# Side-chain swaps in a nanobody against a WXG100 protein

The target was the WXG100 family type VII secretion target from Butyrivibrio.

Target sequence: MAETTGFVGMDVTDVDTQVTLLGTVADNMDELVTSVAGLQAPLEENWKGIEATAATDYLNTLATKMADMSENLRAIASWVTTTKEGYEEVAAQGAQAYGGEA

Starting nanobody, numbered sequentially along the chain: QVQLVESGGGVVQAGGSLRLSCAASGSISSRSILAWYRQAPGNVRRLVAAILVRSGRINYEDSVRGRFTISRDNAENTVSLQMNSLKPEDTAIYYCNVLTLGRGDGSAENSWGQGTQVTVSS

Predicted complex (target, then binder):
């Protein structure tokens, strides 16, 4: 059970796919943020008073939370990428040590 | 806190082009949504195009997709709307908007320009 694959605990090809997926989800969420924010004007134009203010505050809160989530997804993707690069560097160093034997 | 001034509106024949520009005073954050809205006579103000500063992600109203292009110039602190293949139904007052999203607490700051008229004659 002491094979290098078990030590890495990571299929780097699958990791790249998952990092790409995280980026795609974050991009889609950013598009939704702009769509949610875009509802503010039609709502304010058709609806006046305390109820319209509450609805606009809710929309802005939702957009804010979605923007926070998008930033978090990108942070996770960045951390995963950095971790994967660390594993790749260790593997390259091992191959270089063996290749240096003449 | 951001003051916005639109320019570039006017009268144009169908099939023509116009470029709207919006100059912003004050700082634009990475959490800002820069947008153009329009209001046709007798209608409510509706989103035309928006860009989220942090990611550059852009959203267009379906009726303008492929004809209008929103863009941003950091150096001049401006947002622009290039409008091609204009149609009479594009006739409206166009408004620049900046919505800056708060962090964690849900607060947001909203700024509007005064509007610029675009009239497309057939």
């Amino acid at each position: 059970m002491a094979e290098t694959t078990g030590f890495v605990g990571m299929d780097v090809t699958d990791v790249d796919t998952q990092v790409t997926l995280l980026g795609t989800v974050a991009d889609n969420m950013d598009e939704l943020v702009t769509s949610v924010a875009g509802l503010q004007a039609p709502l304010e134009e058709n609806w006046k008073g305390i109820e319209a203010t509450a609805a606009t505050d809710y929309l802005n809160t939702l957009a804010t939370k979605m923007a926070d989530m998008s930033e978090n997804l990108r942070a996770i993707a960045s951390w995963v990428t950095t971790t994967k690069e660390g594993y790749e560097e260790v593997a390259a160093q091992g191959a270089q040590a063996y290749g240096g034997e003449a | 806190q951001v003051q916005l001034v639109e320019s570039g509106g006017g009268v144009v024949q169908a099939g023509g082009s116009l470029r709207l520009s919006c100059a912003a005073s004050g700082s634009i954050s990475s959490r800002s949504i820069l947008a153009w809205y329009r209001q046709a006579p007798g209608n409510v103000r509706r989103l035309v195009a928006a860009i989220l500063v942090r990611s550059g992600r852009i959203n267009y109203e379906d009726s303008v997709r492929g004809r209008f292009t929103i863009s941003r110039d950091n150096a001049e602190n401006t947002v622009s709307l290039q409008m091609n293949s204009l149609k009479p139904e594009d006739t409206a007052i166009y408004y620049c908007n900046v919505l800056t999203l708060g962090r964690g607490d849900g607060s947001a700051e909203n700024s509007w320009g005064q509007g610029t008229q675009v009239t497309v004659s057939s």

Every structure and outcome here was predicted by computer, and nothing was measured at the bench.

1. The first candidate, R31N/R54K/L101F, was predicted to be strongly deleterious. In the starting nanobody, Arg31 of CDR1 formed salt bridges with target Asp68 and Glu71, Arg54 of CDR2 lay against that same glutamate, and Leu101 of CDR3 rested on target Ala63 and Thr64. The variant could not be placed reliably. Losing the salt bridges may have hurt, but all three loops changed at once.

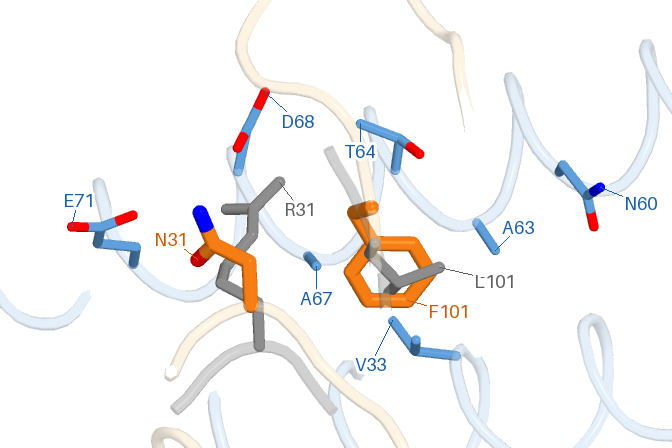
L101F and R31N near target Ala63, Thr64, Asp68 and Glu71, with old side chains in gray, new ones in orange and target residues in blue. In every panel, a dashed line is a polar contact in that particular model; the text goes by what most predictions agree on, which may be fewer bonds.

2. With S55R/L99Q/E109Y the modelled interaction got stronger, and this candidate became the incumbent. In CDR2, Ser55 had hydrogen-bonded to target Asp30; the longer arginine reached target Glu71 for a salt bridge, despite lying against the target's positive Arg74. In CDR3, position 99 traded a nonpolar contact with target Ala37 for a hydrogen bond to Asn60, while position 109 made no lasting contact in either form. Nanobody Gly102 gained a backbone hydrogen bond to target Thr64, and nanobody Arg31 let go of Thr64 and Glu71. The new polar links plausibly outweighed the losses, though no swap was isolated.

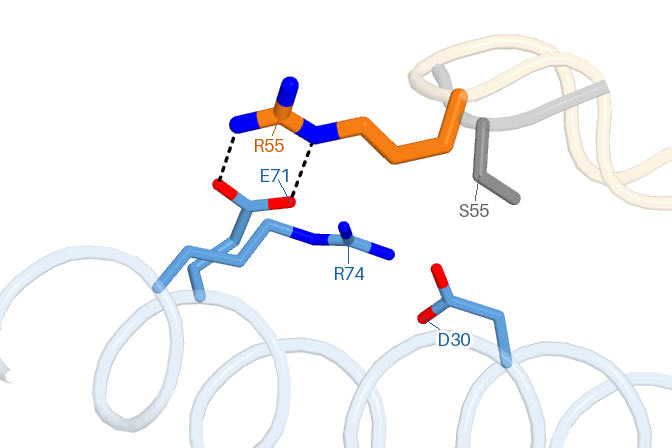
S55R with target Asp30, Glu71 and Arg74.

3. L52I/R54P/L101F underperformed the incumbent badly in silico. Nanobody Leu52 had sat against target Asp30, Arg54 against Glu71, and Leu101 against Ala63 and Thr64. No dependable complex emerged to show what replaced those contacts. A beta-branched residue and a proline could have distorted CDR2, or the phenyl ring could have crowded the target helix.

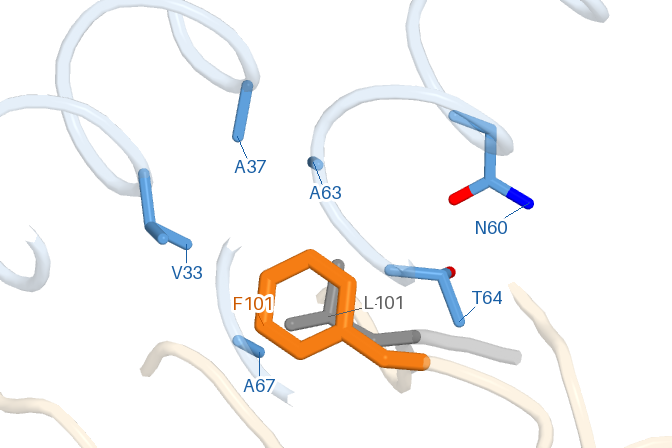
L101F beside target Val33, Ala37, Ala63 and Thr64.

4. N59L/Y109H was computed to be highly unfavorable, leaving the binding mode uncertain. Asn59 in CDR2 had hydrogen-bonded to target Thr34 and Ser35, which a leucine side chain cannot do despite its similar size. Since nanobody Tyr109 had no regular partner, the loss of the amide was the likelier cause.

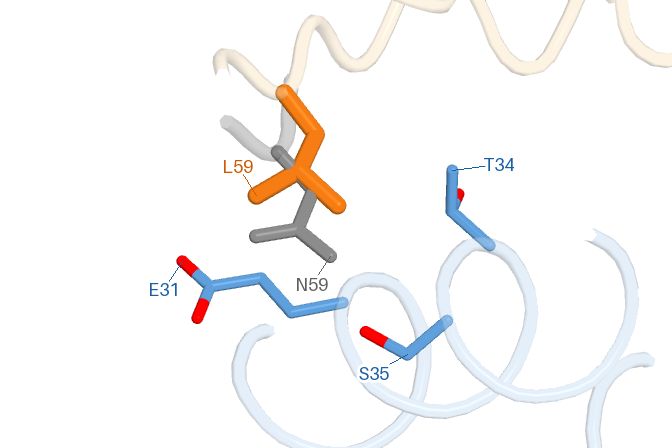
N59L with target Glu31, Thr34 and Ser35.

5. R55K/R103V was expected to reduce affinity. Nanobody Lys55 still lay along target Glu71 and Arg74 but lacked the salt bridge, suggesting that arginine's reach and broad guanidinium mattered beyond charge alone. In CDR3, valine also gave up the faint contact of Arg103 with target Asn60, so either swap could have contributed.

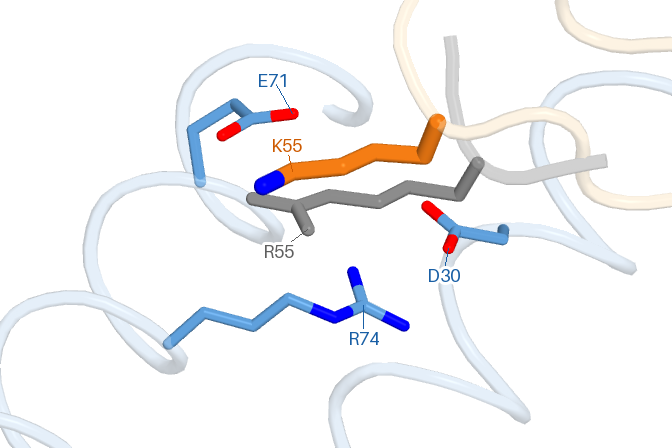
R55K among target Asp30, Glu71 and Arg74.

6. The modelled interaction became much weaker with I33K/L101N/R103K, and no convincing arrangement was found. Ile33 in CDR1 had leaned on target Thr34, while in CDR3 Leu101 covered target Ala63 and Thr64 and Arg103 grazed Asn60. Turning two hydrophobic contact residues into charged or polar ones probably cost more than the conservative third swap.

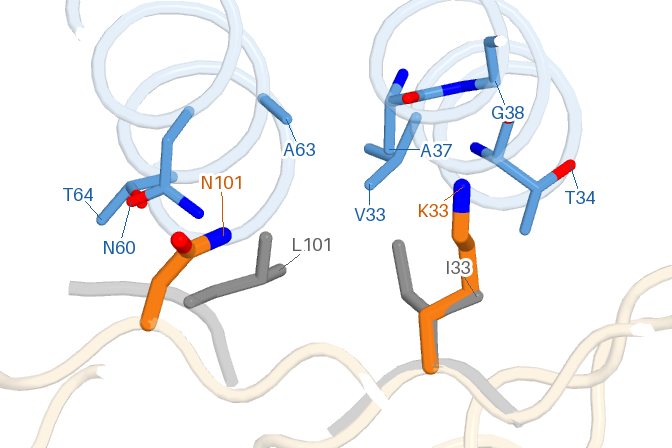
L101N and I33K, laid onto the incumbent's pose, near target Thr34, Ala37, Ala63 and Thr64.

7. For I33K/L52I, the prediction was a severe loss of affinity. Nanobody Ile33 and Leu52 had met target Thr34 and Asp30, one helical turn apart. The variant's position was unresolved, but lysine may have put a charge where it was hard to solvate, and isoleucine's earlier branch may have fitted poorly.

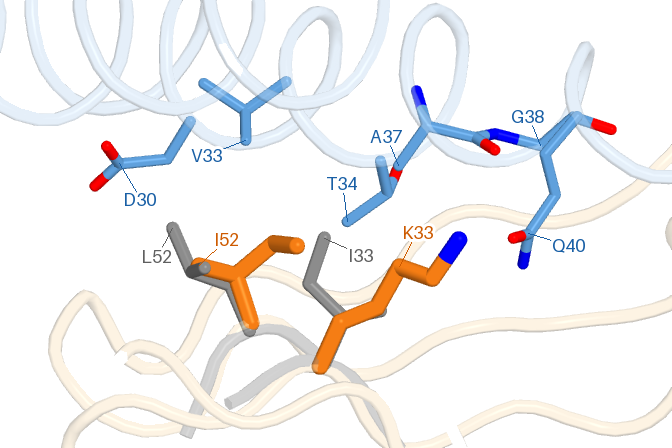
I33K and L52I, superposed on the incumbent's pose, with target Asp30, Val33 and Thr34.

8. Q99M/G102A/N110S, all in CDR3, was computed to be unfavorable. Methionine settled against target Ala37 and Gln40 but lost the glutamine's hydrogen bond to target Asn60. Nanobody Ala102 only brushed target Thr64, where glycine had made a backbone hydrogen bond, and position 110 stayed marginal. Added packing apparently did not repay the lost polar bonds.

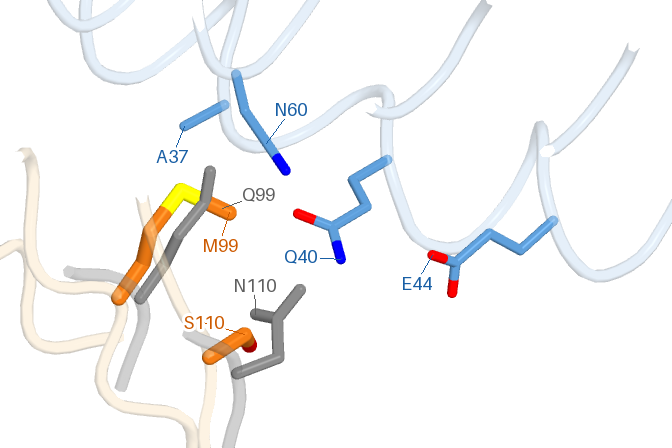
Q99M and N110S with target Ala37, Gln40, Glu44 and Asn60.

9. R31F/L52T/T100I underperformed by a wide margin in silico, and the nanobody docked differently. Its Arg31 salt bridge to target Asp68 disappeared, as did the slight contact of its Thr100 with target Asn60, and neither replacement found a steady partner. Nanobody position 52 left target Asp30 for Glu85 and Glu89, hydrogen-bonding to the latter. That bond more likely reflected displacement than a useful new site.

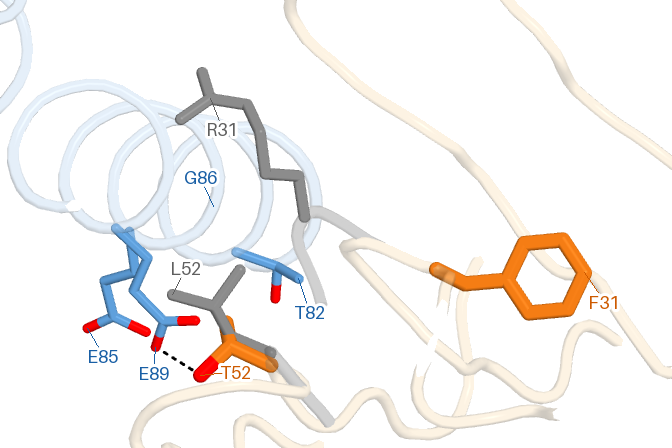
L52T and R31F, with the incumbent laid onto the candidate's pose, near target Thr82, Glu85 and Glu89.

10. A large drop in affinity was expected from A50H/L52N. In CDR2, little Ala50 had fitted against target Thr34 and Leu52 against target Asp30. Histidine may have been too bulky and asparagine a poor substitute for leucine's nonpolar surface, though the complex was too uncertain to confirm either idea.

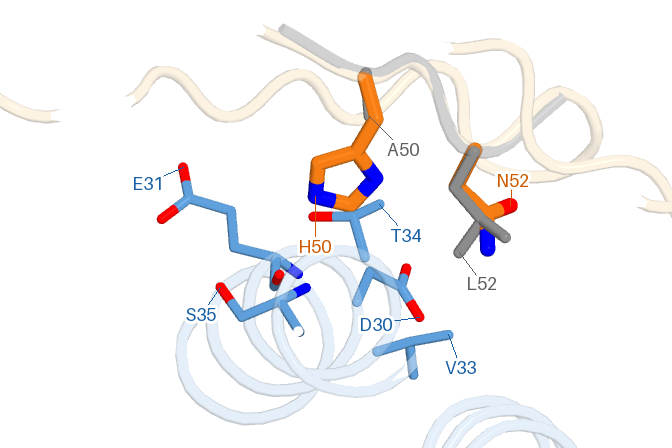
L52N and A50H, laid onto the incumbent's pose, beside target Asp30, Glu31 and Thr34.

11. I58K/S107K was predicted to be beneficial and was carried forward as the new incumbent. The contacts explained little. Neither original residue had engaged the target; Lys58 in CDR2 now just reached target Glu31, and Lys107 in CDR3 remained free. Extra positive charge may have suited this acidic target through longer-range attraction.

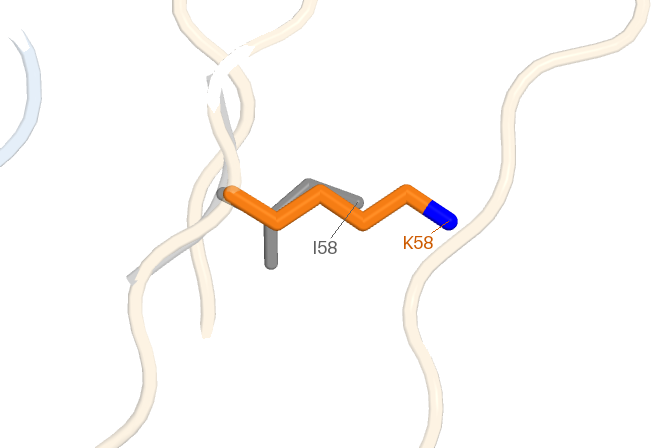
I58K, with no target residue near enough to be drawn.

12. I51Q/R54G/D105S came out neutral in the prediction. Glycine removed the contact of nanobody Arg54 with target Glu71, Gln51 in CDR2 skimmed target Thr34, and position 105 in CDR3 stayed out of contact. Nanobody Arg31 and Arg55 gained salt bridges to target Glu71 and Asp30, respectively. However, nanobody Arg57 lost its packing against Asp30, and Asn59 its hydrogen bond to the backbone of target Glu31. Gains and losses seemed to cancel, and the incumbent stayed.

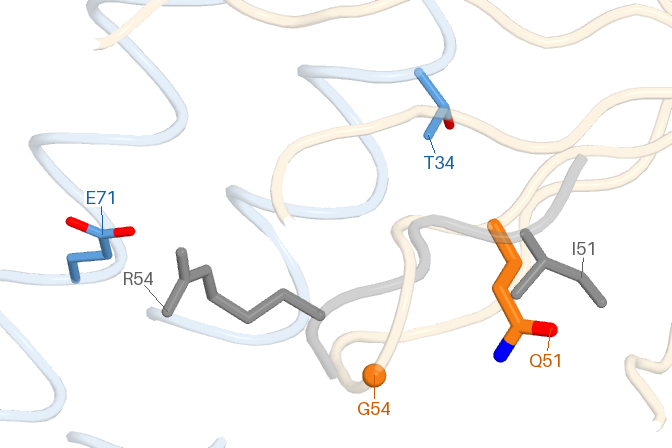
R54G and I51Q with target Thr34 and Glu71.

13. I33W/R55Y/R103Y made the modelled interaction far weaker, with no trustworthy placement. These aromatics replaced nanobody residues that had contacted target Thr34, Glu71 and Asn60, respectively. Tyrosine could not reproduce the Arg55 salt bridge, two positive charges were gone, and tryptophan may have overfilled the space beside target Thr34.

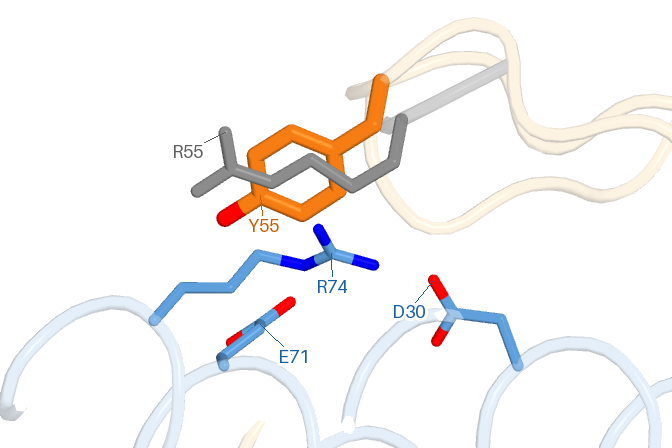
R55Y near target Asp30, Glu71 and Arg74.

14. R54G/D105S, which was candidate 12 without I51Q, was predicted to be deleterious. Neither new residue held on to the target, so the contact of nanobody position 54 with target Glu71 was again lost. Nanobody Arg31 gained a salt bridge to that glutamate while Arg55 lost its own. Gln51 thus appeared to help in this background, although its slight contact did not explain why.

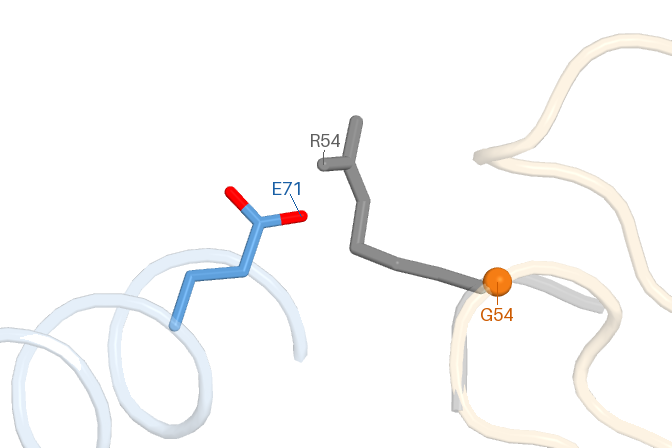
R54G and target Glu71.

15. T100S/D105S left the modelled interaction essentially unchanged and was not kept. Serine at nanobody position 100 retained threonine's glancing contact with target Asn60, and position 105 had no consistent partner before or after. Both CDR3 side chains seemed peripheral, and removing a negative charge brought no evident gain here.

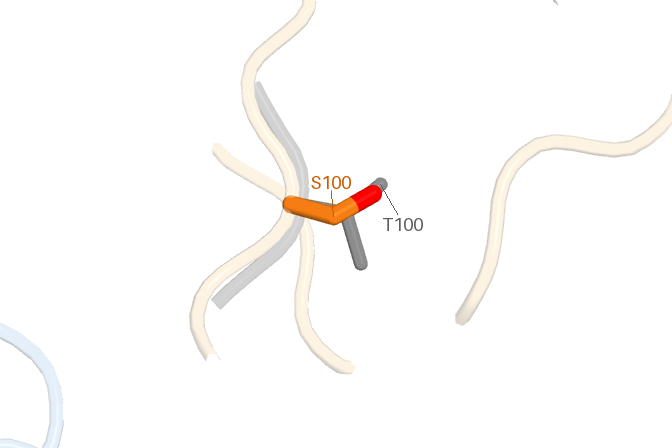
T100S, with no target residue close enough to appear.

16. L52F/R57K/L101F was computed to be very unfavorable. Arg57 in CDR2 had stretched across target Asp27, Asp30 and Glu31, forming salt bridges with the first and last. Lysine may have spanned that patch less well, and phenylalanines may have been too large for the leucine sites at target Asp30 and Ala63. As with both earlier candidates containing L101F, no reliable complex formed, but none tested that swap alone.

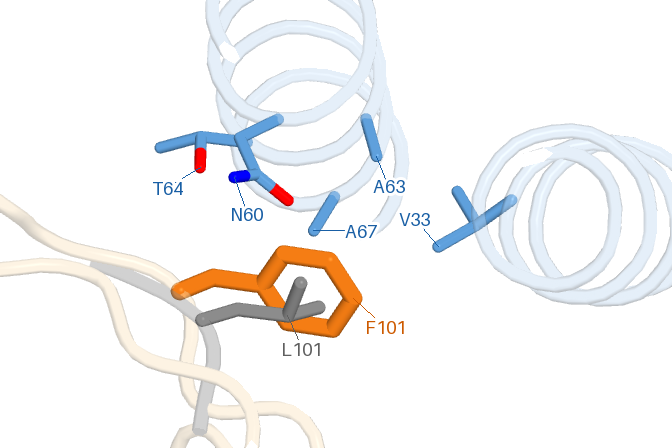
L101F against target Asn60, Ala63, Thr64 and Ala67.

17. I51Q/A108V underperformed the incumbent in silico. Nanobody position 51 had no persistent contact in either form, while Val108 in CDR3 gained one with target Asn60 that alanine had lacked. The contacts did not account for the decline, and any benefit of Gln51 evidently was absent or outweighed here.

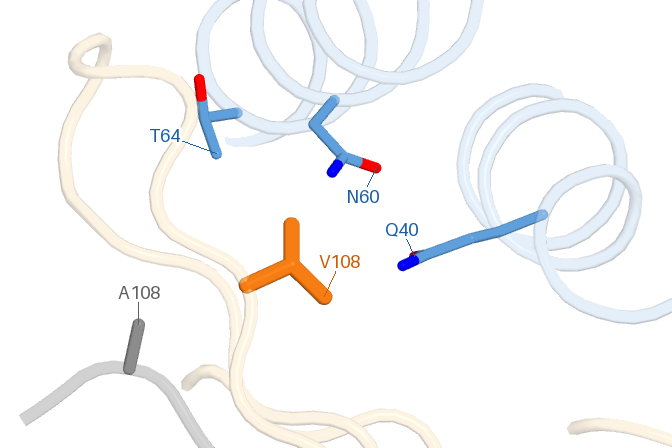
A108V, with the incumbent laid onto the candidate's pose, near target Gln40, Asn60 and Thr64.

18. V53T/R54G/G56K was expected to enhance affinity, and it replaced the incumbent. None of the three new CDR2 residues contacted the target steadily. With nanobody Arg54 gone from target Glu71, Arg31 bridged to that glutamate and rested on target Ala67. Nanobody Arg55 gave up its Glu71 bridge and lay against target Asp30, while nanobody Arg57 and Asn59 lost the same contacts as in candidate 12. Because R54G had also appeared in neutral and unfavorable candidates, the gain probably depended on its neighbors, perhaps through loop shape or Lys56 restoring the lost charge.

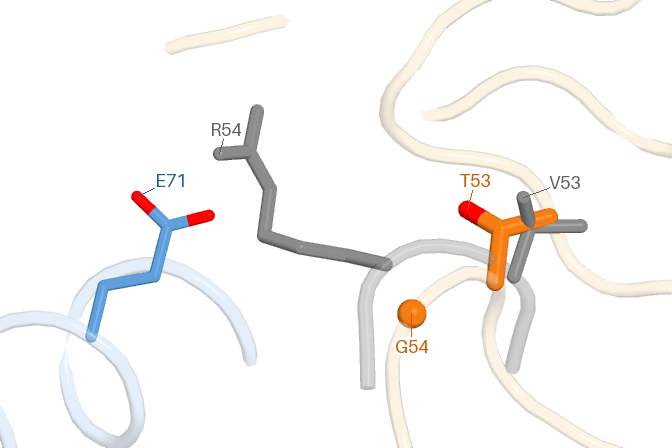
R54G and V53T with target Glu71.

19. R55S/R57K/Q99M was predicted to be sharply deleterious. Nanobody Ser55 offered target Asp30 a hydrogen bond in place of a salt bridge. Nanobody Lys57 lay against target Asp27 and Asp30 but lacked arginine's bridge to Glu31 and hydrogen bond to Asn28. Met99 in CDR3 exchanged hydrogen bonds with target Gln40 and Asn60 for packing against Ala37 and Gln40. New contacts from nanobody Leu52, Gly104 and Ala108 apparently could not replace this polar network.

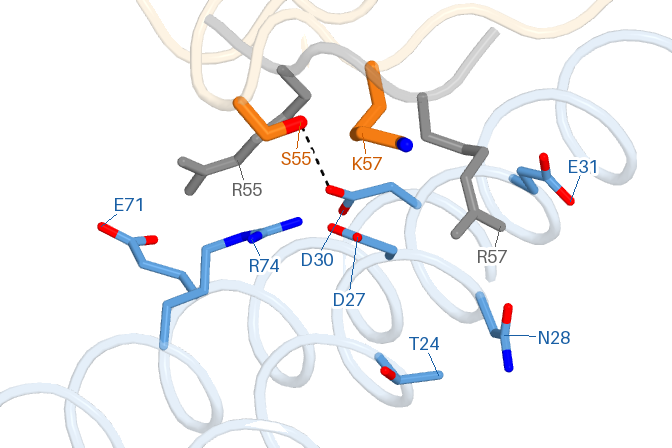
R57K and R55S with target Asp27, Asn28, Asp30, Glu31 and Glu71.

Candidate 18 was the best design overall, with a confidently predicted interface, and it far outperformed the starting nanobody in silico. It had accumulated S55R/L99Q/E109Y, I58K/S107K and V53T/R54G/G56K.

Final sequence: QVQLVESGGGVVQAGGSLRLSCAASGSISSRSILAWYRQAPGNVRRLVAAILTGRKRKNYEDSVRGRFTISRDNAENTVSLQMNSLKPEDTAIYYCNVQTLGRGDGKAYNSWGQGTQVTVSS

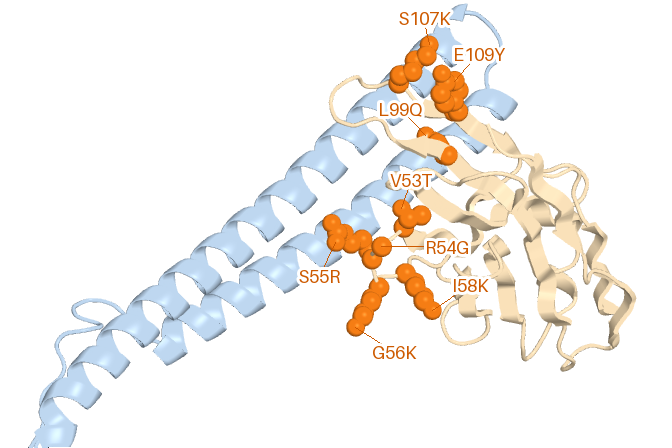
The whole final complex, with the target in pale blue, the nanobody in pale orange and side chains that differ from the start as orange spheres.

The predictions favored a binder that met the target's acidic helices with arginines. In the final model, nanobody Arg31 paired with target Asp68 and Glu71, Arg55 with Asp30, Arg57 with Glu31, and Arg103 with Glu71. Candidates that put lysine at 55, 57 or 103 all fared worse, whereas lysines at the peripheral positions 56, 58 and 107 accompanied gains. Amides were favored at nanobody position 59, for hydrogen bonds to target Thr34 and Ser35, and at 99, for bonds to target Gln40 and Asn60.

Among these polar anchors, the models preferred modest aliphatic side chains: nanobody Ile33 and Ala50 on target Thr34, Leu52 on Asp30, and Leu101 on Ala63. The nanobody framework also covered target Gly38, Ala41, Pro42 and Glu45 through Tyr37, Gln39, Val44, Arg45, Leu47 and Trp112, none of which was varied. Since swaps always came in groups, the preference at any single position remained an inference. With that caveat, the predictions argued against adding bulk or polarity at nanobody positions 33, 50, 52 and 101, making 59 or 99 hydrophobic, or removing the arginines that formed salt bridges.